User: One acidic residue stands out where this binder meets its target: a helix glutamate that faces a glutamate on the binder. The target is the EKC/KEOPS complex subunit PCC1/LAGE3 from Paragonimus westermani, and the binder is an 80-residue minibinder. These are the sequences.
Target: MAHSPTAYQLGVHLQFPDERSATIALRTLSVDAPPPRSSVTQTFHQDGKSLICQCVAPLSGDSKCDPSLQLGKLRIAAHAVVDLACLVLETVEAFRSSSLNGSTN
Starting binder: SRERLRIEYFLQASPELAGYDFPLKIRKRTLTITFEEDGVPVSFEIDPGYEDAEDEATFSGRLDENGLLTVDADLVLNVN

Here is the predicted structure of the unmutated complex.
Amino acid sequence: MAHSPTAYQLGVHLQFPDERSATIALRTLSVDAPPPRSSVTQTFHQDGKSLICQCVAPLSGDSKCDPSLQLGKLRIAAHAVVDLACLVLETVEAFRSSSLNGSTN
Amino acid sequence: SRERLRIEYFLQASPELAGYDFPLKIRKRTLTITFEEDGVPVSFEIDPGYEDAEDEATFSGRLDENGLLTVDADLVLNVN
Repeated sequence: MAHSPTAYQLGVHLQFPDERSATIALRTLSVDAPPPRSSVTQTFHQDGKSLICQCVAPLSGDSKCDPSLQLGKLRIAAHAVVDLACLVLETVEAFRSSSLNGSTN
Repeated sequence: SRERLRIEYFLQASPELAGYDFPLKIRKRTLTITFEEDGVPVSFEIDPGYEDAEDEATFSGRLDENGLLTVDADLVLNVN
């Protein structure tokens, strides 16, 4: 019964420069989590400095769907995760740089 | 200061998609991307300018005979 996969999976492992940045990213991604118009499901977990995202694109029982469409959905989901992770890191580093110059006024 | 975000993708599809080019868009900073094509590492480095209209680069990895792909990328941020 289990020959063809029922879903495609994309794992994204993001290694941040420090654990705090990874925690902030996890919190941000988890709150905004579900892709609103996608059938892709995402789960996130943190391991130290690493944030691991697992994206799953189900293959429908009406599988006249082009498999490349499901892969496209995974790509879009991964891009969103990476874009937000980059934004988090830039924001954290900007605040860190500001704090090193004293206090913000 | 220079900060780094290391990214690894692991795509699991099916053997029927062997040879499929999986495109990835990665925002250009100081960017190093490494993946394998036919067992040969492919890597390059870009040092983008500010406010470049080409802030993203598209790269493709190819799924192997089992429908699997792994891509490694490093994004280096210059933050003062």
Which residues are those, and what surrounds them?

Model: They are the target's Glu93 and the binder's Glu3, two negative charges close together. Nearby, the binder's first strand pairs with the target strand running from Ala7 to Gln15: backbone hydrogen bonds link binder Arg6, Glu8, Phe10 and Gln12 to target Gln15, His13, Gly11 and Gln9. Binder Leu5, Ile7, Tyr9 and Leu11 add side-chain contacts, several reaching target helix residues such as Leu71, Val82 and Ala85. All the structures and outcomes we discuss are computed; none has been measured.

User: Take Gln12Ile+Lys25Arg+Pro48Lys. How does that variant fare?

Model: It is predicted to be strongly deleterious, so the starting design remains the working design. Gln12 had a backbone hydrogen bond to the target's Gln9, and Lys25 had one to His79 while also touching it; Pro48 had no lasting contact. The variant has no reliably modelled placement, so its new contacts can't be read. Arg25 keeps the positive charge of lysine, but nothing here separates the three mutations, and the old contacts don't explain the size of the loss.

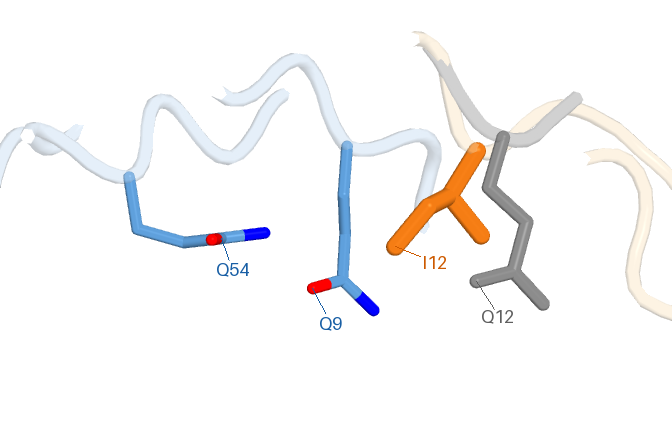
Close-up of the binder's Gln12Ile, with the old side chain in gray, the new one in orange, and the target's Gln9 and Gln54 in blue. In every panel, a dashed line is a polar contact in that particular model; the description keeps to bonds found in a majority of the models.

User: What about Ala13Val+Lys25Pro+Leu75Met, again on the starting design?

Model: Binding is predicted to be severely impaired, and the working design stays put. Ala13, in the loop after strand 1, rested against the target's Tyr8; Lys25 bonded through its backbone to His79; Leu75, in strand 4, only grazed Cys86. The model doesn't place the variant dependably. Proline restricts the backbone, which may be unwelcome at position 25 within a strand, but Val13 and Met75 changed at the same time.

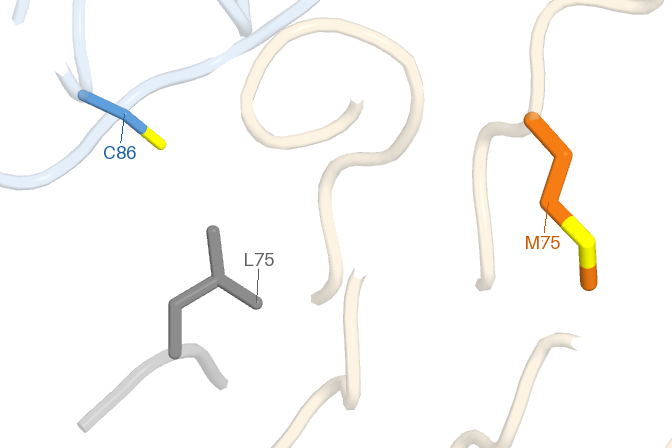
Close-up of the binder's Leu75Met near the target's Cys86, with the variant laid onto the earlier design's pose.

User: And Leu11Ser+Ala13Asn+Leu75Gly?

Model: The modelled interface deteriorates drastically; this variant is not carried forward. Leu11 contacted the target's Leu10 and Leu71, Ala13 met Tyr8, and Leu75 lay at the fringe near Cys86. No trustworthy pose emerges afterwards. Serine is small and polar, so it probably fills that leucine-lined spot poorly, though the result belongs to all three mutations together.

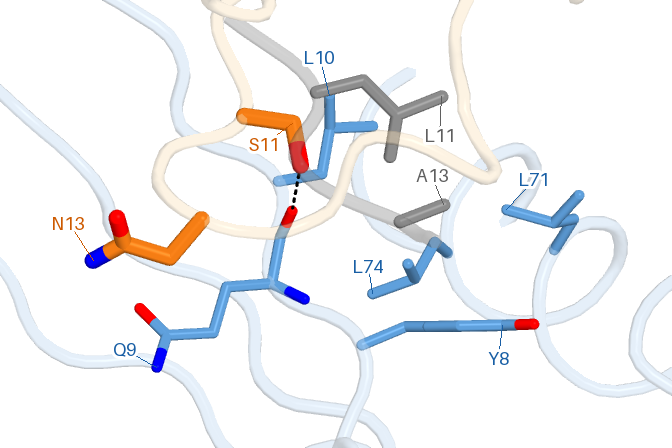
Close-up of the binder's Leu11Ser and Ala13Asn, with the target's Tyr8, Gln9, Leu10, Leu71 and Leu74.

User: Glu3Asn+Leu5Thr touches that glutamate pair directly. What happens?

Model: The variant is predicted to be far inferior to the working design, which is unchanged. Glu3 lay against the target's Glu93 despite the like charge, and Leu5 packed against Phe16, Ala85 and Cys86. Asn3 removes a negative charge, but Thr5 gives up much of a greasy side chain, a likely cost at such a nonpolar spot. With the binder's position unresolved, the two effects can't be told apart.

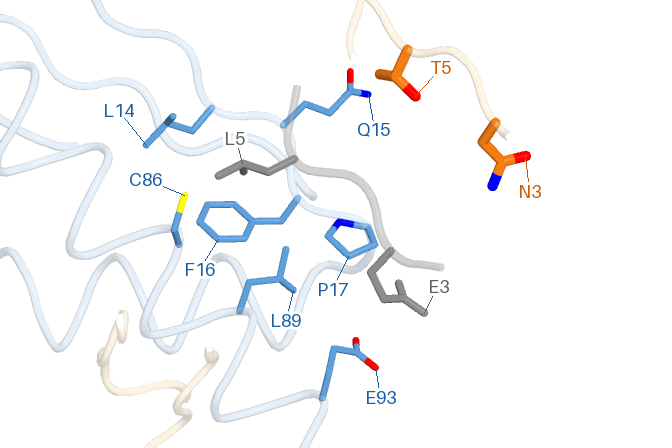
Close-up of the binder's Leu5Thr and Glu3Asn near the target's Phe16, Cys86, Leu89 and Glu93, with the variant laid onto the earlier design's pose.

User: Next is Glu8Asn+Leu17Tyr, one mutation in strand 1 and one in a loop.

Model: It is predicted to be highly deleterious, so neither mutation is kept. Glu8 formed a backbone hydrogen bond with the target's His13, while Leu17 contacted Tyr8, Pro67 and Leu71. The new arrangement can't be modelled with assurance. Tyrosine is bulkier than leucine and may fit badly among those three residues, but Asn8 could equally be responsible.

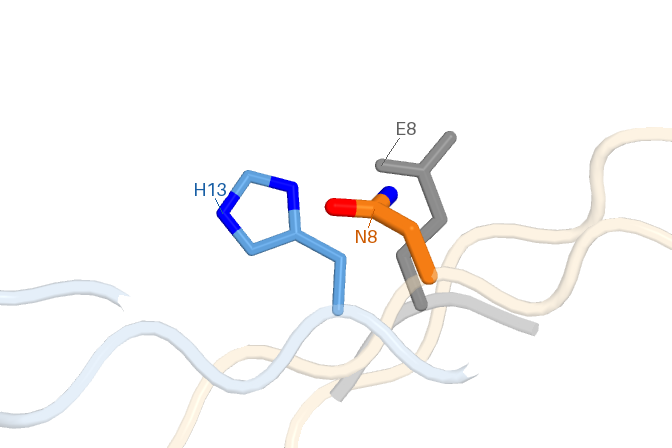
Close-up of the binder's Glu8Asn beside the target's His13.

User: How does Phe10Ile+Ala13Pro compare with the working design?

Model: It compares very badly: predicted binding is heavily impaired, and the starting design is retained. Phe10 shared a backbone hydrogen bond with the target's Gly11, and Ala13 touched Tyr8. Whether either contact survives is unclear, because the model commits to no single placement. The rigid backbone of Pro13 is a plausible source of trouble, but Ile10 arrived with it.

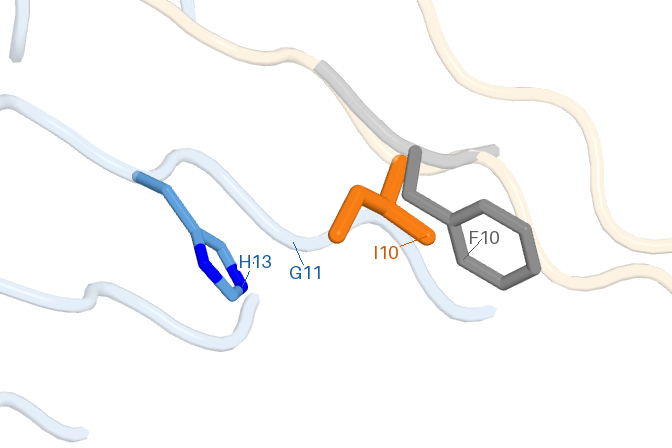
Close-up of the binder's Phe10Ile beside the target's Gly11 and His13.

User: Does Glu8Thr+Pro23Lys+Leu77Ala change the picture?

Model: It is predicted to be much worse, and the working design doesn't move. Glu8 had its backbone bond to the target's His13, Pro23 lay against Arg75, and Leu77 packed against Leu89. No dependable complex is predicted for the variant. Lys23 would put a positive charge near the target's Arg75, a probable handicap, while Ala77 shortens a nonpolar contact; their separate shares are unknown.

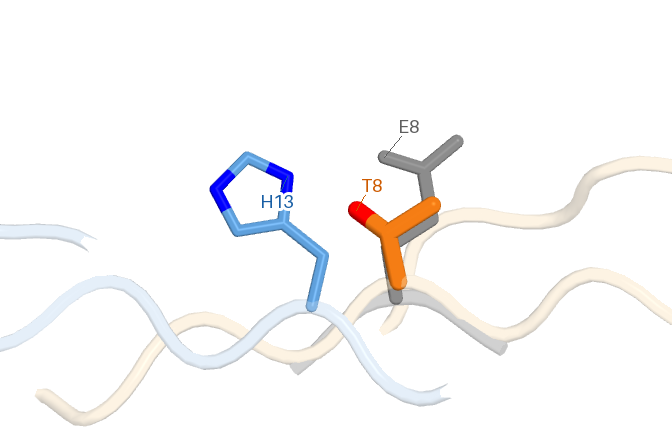
Close-up of the binder's Glu8Thr beside the target's His13.

User: Now Gln12Ser+Ala13Met+Asn80His.

Model: This variant is also predicted to be strongly deleterious, though here a complex can be inspected. Ser12 keeps the backbone hydrogen bond to the target's Gln9, but Met13 loses the contact Ala13 had with Tyr8. Residue 80 has no steady contact before or after. The binder shifts: Phe10 meets Gly11, Glu37 hydrogen-bonds to Tyr8 and Tyr50 reaches Asp83, while Leu17 leaves Tyr8, Tyr20 leaves Leu71 and Phe22 leaves Arg75. Methionine's greater bulk may contribute to the shift, but the trio doesn't isolate it. The starting design still leads.

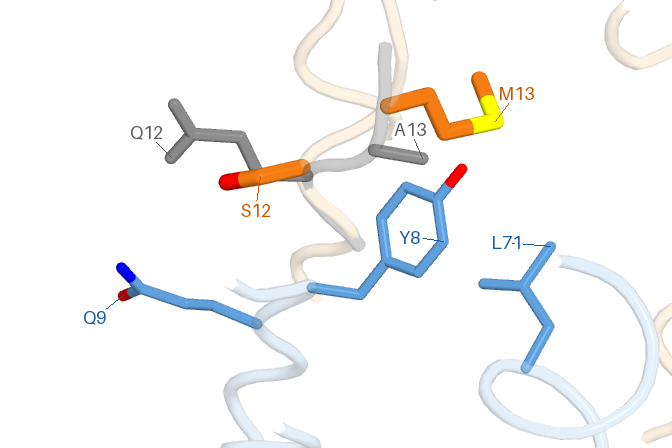
Close-up of the binder's Gln12Ser and Ala13Met, with the target's Tyr8, Gln9 and Leu71.

User: What is predicted for Ile7Ser+Glu8Asp+Arg29Gly?

Model: A large deterioration, with nothing carried forward. Ile7 packed against the target's Leu14 and Val82, Glu8 bonded through its backbone to His13, and Arg29 formed a salt bridge with Glu90. The variant's contacts remain unresolved. Ser7 is less greasy than isoleucine and Gly29 has no charge to offer Glu90, so both are plausible liabilities, alongside an untested share from Asp8.

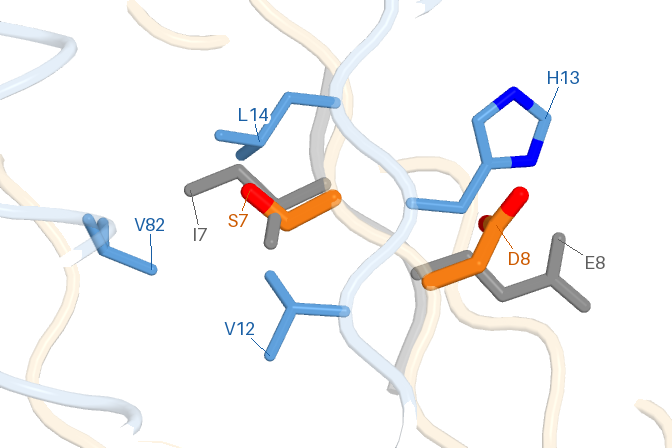
Close-up of the binder's Glu8Asp and Ile7Ser, with the target's Val12, His13, Leu14 and Val82.

User: And Lys25Arg+Asp72Thr, with strands 2 and 4 each changed once?

Model: This variant is predicted to be beneficial and becomes the working design, carrying both mutations. Arg25 keeps the backbone hydrogen bond to the target's His79 and the packing against it; residue 72 makes no steady contact either way. Elsewhere, Ser1 gains a hydrogen bond to Glu93 and Phe10 now packs against Gly11 and His13. In exchange, Leu11 leaves Leu71, Gln12 drops its backbone bond to Gln9, and Ala13 leaves Tyr8. The contacts at the mutated sites don't explain the gain, and the pair leaves the credit undivided.

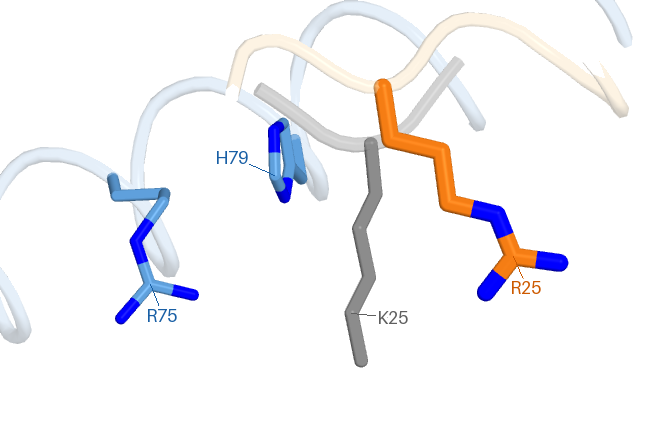
Close-up of the binder's Lys25Arg, with the target's Arg75 and His79.

User: On that new working design, try Arg2Lys+Glu3Met+Gln12Ile.

Model: The result is predicted to be far worse, so Arg25 and Thr72 stay without these additions. Arg2 had no steady contact, and Gln12 now only skimmed the target's Gln9. Glu3 was busier: it touched Leu89 and had a salt bridge with Arg96, yet remained close to the like-charged Glu93. Met3 would relieve that clash of charges but forfeit the bond to Arg96. As no reliable pose is available, the balance can't be judged, nor the blame assigned.

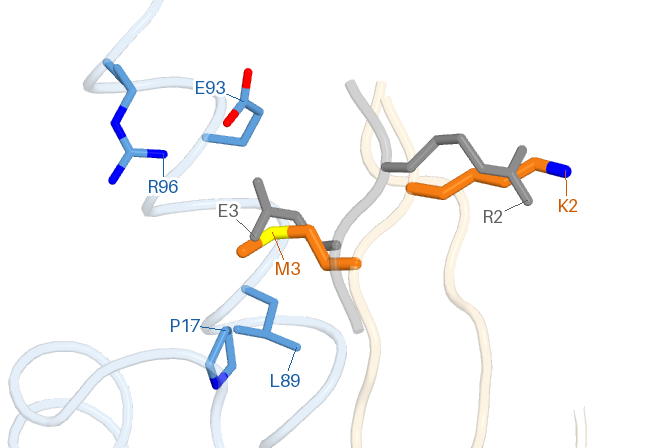
Close-up of the binder's Glu3Met and Arg2Lys, with the target's Pro17, Leu89, Glu93 and Arg96.

User: Phe10Ile returns in Arg2Lys+Phe10Ile+Thr58Ser. What is the prediction?

Model: The variant is predicted to impair binding greatly, and the working design holds. Ile10 keeps the backbone hydrogen bond to the target's Gly11 and the contact with His13, losing only the packing on Gly11. Residues 2 and 58 have no steady contact before or after. With a shift in pose, Gln12 regains its backbone bond to Gln9 and Phe35 meets Leu71, but Ser1 loses Glu93, Leu17 loses Tyr8 and Tyr20 loses Pro67. These exchanges don't clearly account for so large a drop.

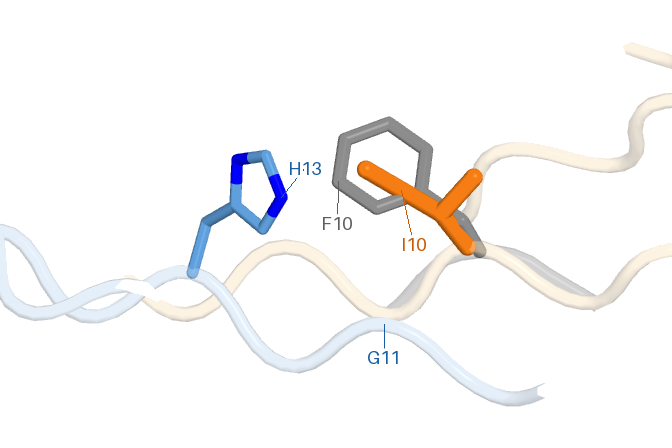
Close-up of the binder's Phe10Ile, with the target's Gly11 and His13.

User: Consider Arg6Ile+Leu75Asn.

Model: It is predicted to be severely deleterious, leaving the working design as it was. Arg6 made a backbone hydrogen bond with the target's Gln15, and Leu75 sat at the edge of contact with Cys86. The model offers no firm placement for the variant. Asn75 brings polarity where leucine was nonpolar, which may matter, but Leu75 touched the target so little that the contacts alone don't explain the outcome.

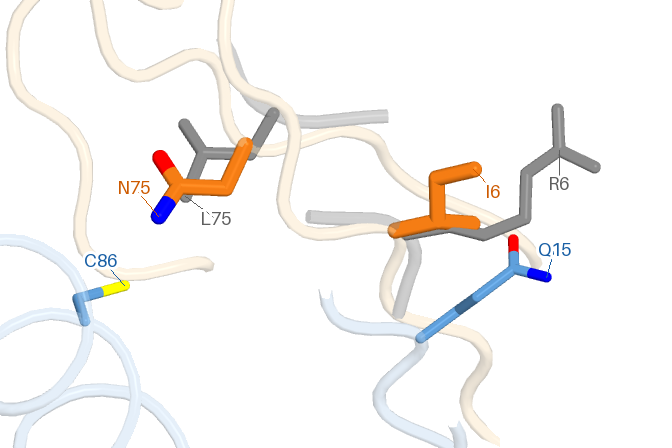
Close-up of the binder's Arg6Ile and Leu75Asn, with the target's Gln15 and Cys86.

User: How about Gln12Glu+Leu17Phe+Leu24Ala?

Model: The modelled interface worsens sharply, and none of the three mutations is adopted. Gln12 sat near the target's Gln9, Leu17 packed against Tyr8 and Leu71, and Leu24 came only marginally close to His79. What replaces those contacts is uncertain. Phe17 is larger than leucine and may crowd its site, but Glu12 adds a charge and Ala24 removes bulk in the same variant.

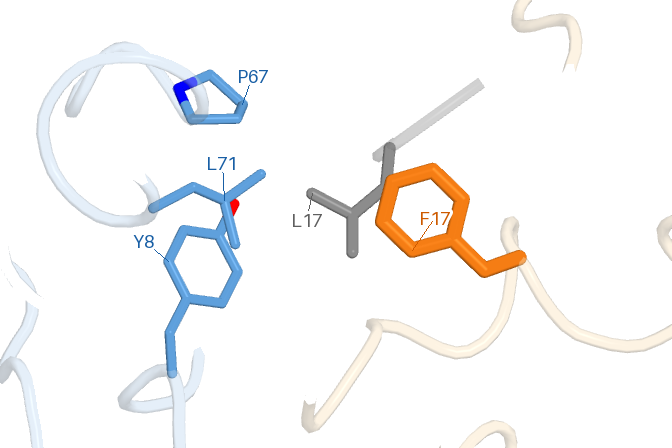
Close-up of the binder's Leu17Phe near the target's Tyr8, Pro67 and Leu71, with the variant laid onto the earlier design's pose.

User: Then Tyr9Leu+Phe10Ile+Val42Pro, two neighbors in strand 1 plus a loop residue.

Model: This one is predicted to be neutral, and the working design is kept. Leu9 retains the contact with the target's Val12 but loses Leu10. Ile10 keeps its backbone bond to Gly11 and its contact with His13, without the packing on Gly11. Position 42 has no steady contact in either design. Leu11 regains Leu71, Gln12 its backbone bond to Gln9, and Ala13 its contact with Tyr8; against that, Ser1 loses Glu93, Tyr20 loses Pro67 and Arg27 loses a salt bridge with Glu90. The gains and losses plausibly offset one another.

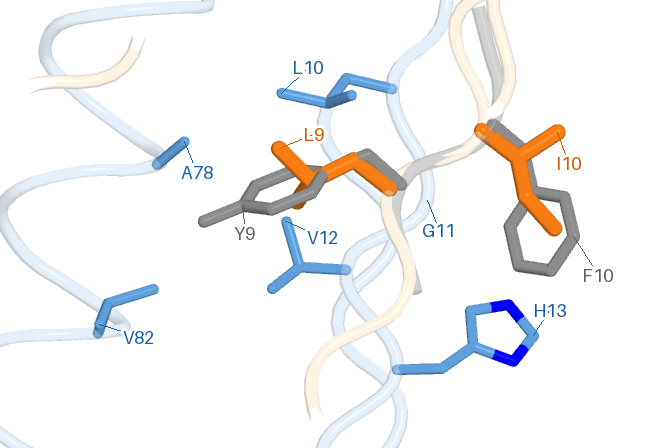
Close-up of the binder's Phe10Ile and Tyr9Leu, with the target's Leu10, Gly11, Val12, His13, Ala78 and Val82.

User: What does Glu3Asp+Ile7Arg+Leu75Gln do?

Model: It is predicted to damage binding badly, so it is set aside. Glu3 touched the target's Leu89 and bridged to Arg96 while facing Glu93, Ile7 packed against Leu14 and Val82, and Leu75 just brushed Cys86. No settled pose shows where the replacements go. Arg7 places a charge where two nonpolar target residues had met isoleucine, a likely penalty, though Asp3 and Gln75 may share it.

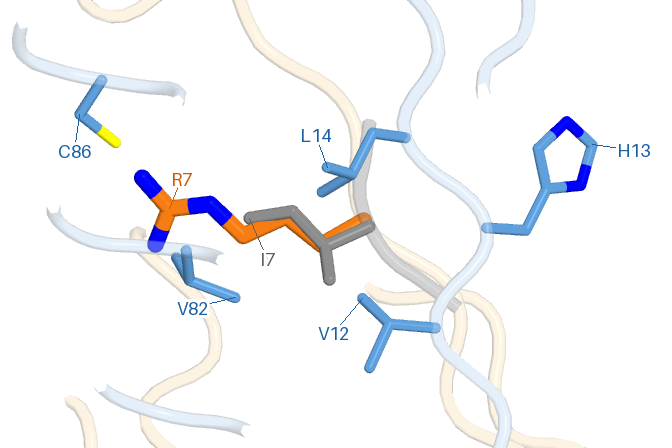
Close-up of the binder's Ile7Arg, with the target's Val12, His13, Leu14, Val82 and Cys86.

User: And Phe10Asn+Leu11Phe+Phe22Met?

Model: The variant is predicted to be inferior, a plain loss, and the working design remains. Asn10 holds the backbone bond to the target's Gly11 but gives up packing on Gly11 and His13. Phe11 swaps Leu10 for Tyr8 and Leu71, while Met22 has no steady contact where Phe22 met Leu71 and Arg75. The binder shifts, bringing Glu37 into a hydrogen bond with Tyr8 but taking Leu17 off Tyr8 and Tyr20 off Pro67 and Ser68. Lost aromatic contacts at positions 10 and 22 may contribute; the variant doesn't rank them.

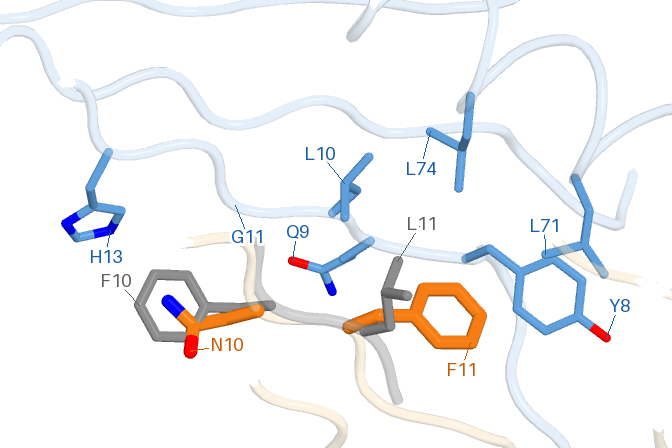
Close-up of the binder's Phe10Asn and Leu11Phe, with the target's Tyr8, Leu10, Gly11, His13, Leu71 and Leu74.

User: Finally for the glutamate pair, what of Glu3Met+Tyr9Leu+Phe59Val?

Model: It is predicted to improve binding and becomes the working design, adding these mutations to Arg25 and Thr72. Met3 packs against the target's Leu89 and Glu93, giving up the salt bridge with Arg96 along with the like charge near Glu93. Leu9 keeps Val12 but not Leu10, and residue 59 has no steady contact before or after. Leu11 regains Leu71, Gln12 its backbone bond to Gln9 and Ala13 its contact with Tyr8, while Tyr20 loses Pro67, Arg27 its salt bridge with Glu90, and Leu77 its contact with Leu89. Relief of the charge clash may help, but Glu3Met also appeared in a much worse variant, so its benefit depends on context or on its partners.

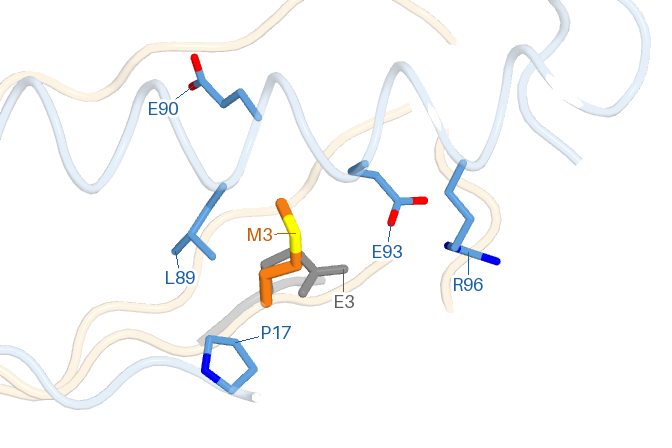
Close-up of the binder's Glu3Met, with the target's Pro17, Leu89, Glu90, Glu93 and Arg96.

User: Which design is best overall?

Model: This last one, with Glu3Met, Tyr9Leu, Lys25Arg, Phe59Val and Asp72Thr. It is predicted to be far superior to the starting design, and its interface is modelled with confidence.
Final binder: SRMRLRIELFLQASPELAGYDFPLRIRKRTLTITFEEDGVPVSFEIDPGYEDAEDEATVSGRLDENGLLTVTADLVLNVN

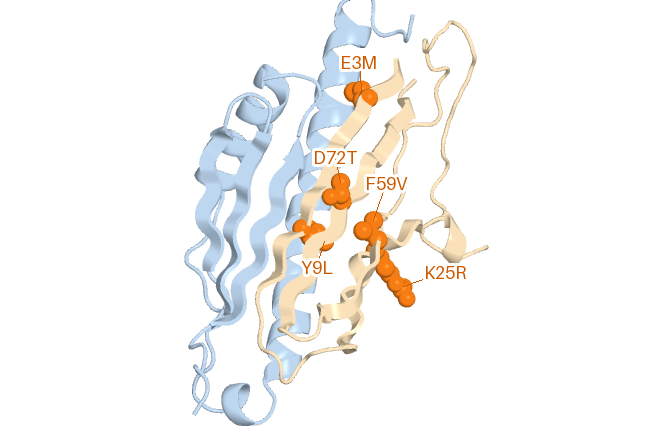
The whole final complex, with the target in pale blue, the binder in pale orange, and the side chains that differ from the start as orange spheres.

User: So what does this target want from a binder?

Model: The predictions favor a strand that pairs with the target's Ala7–Gln15 strand, with binder positions 6, 8, 10 and 12 supplying backbone hydrogen bonds. Pairing alone isn't enough: Ser12 and Ile10 both kept their bonds in variants predicted to be far worse.

Between those positions, nonpolar side chains suit the site. Leu5, Ile7 and Leu11 meet target residues including Phe16, Leu14, Val82 and Leu71, and the polar or charged replacements tried there all belonged to much worse variants. Leu9 is acceptable in two combinations. Leu17 and Phe22 also serve the patch around Leu71; tyrosine and phenylalanine at 17, and methionine at 22, came only in losing combinations.

Near Glu93, a neutral, nonpolar Met3 looks promising, with Ser1 hydrogen-bonding to the same glutamate, but the mixed record of Met3 calls for caution. At position 25, arginine keeps the backbone bond to His79 and appears in both improved designs, though also in one poor variant.

It seems prudent to keep Ala13 small, since valine, asparagine, proline and methionine all featured in strongly deleterious variants, and to leave Glu8 and Leu75 alone for the same kind of reason. Position 10 is less clear: isoleucine ranges from neutral to far worse depending on its partners. Since every variant combined mutations, these are preferences to test one at a time, not settled rules.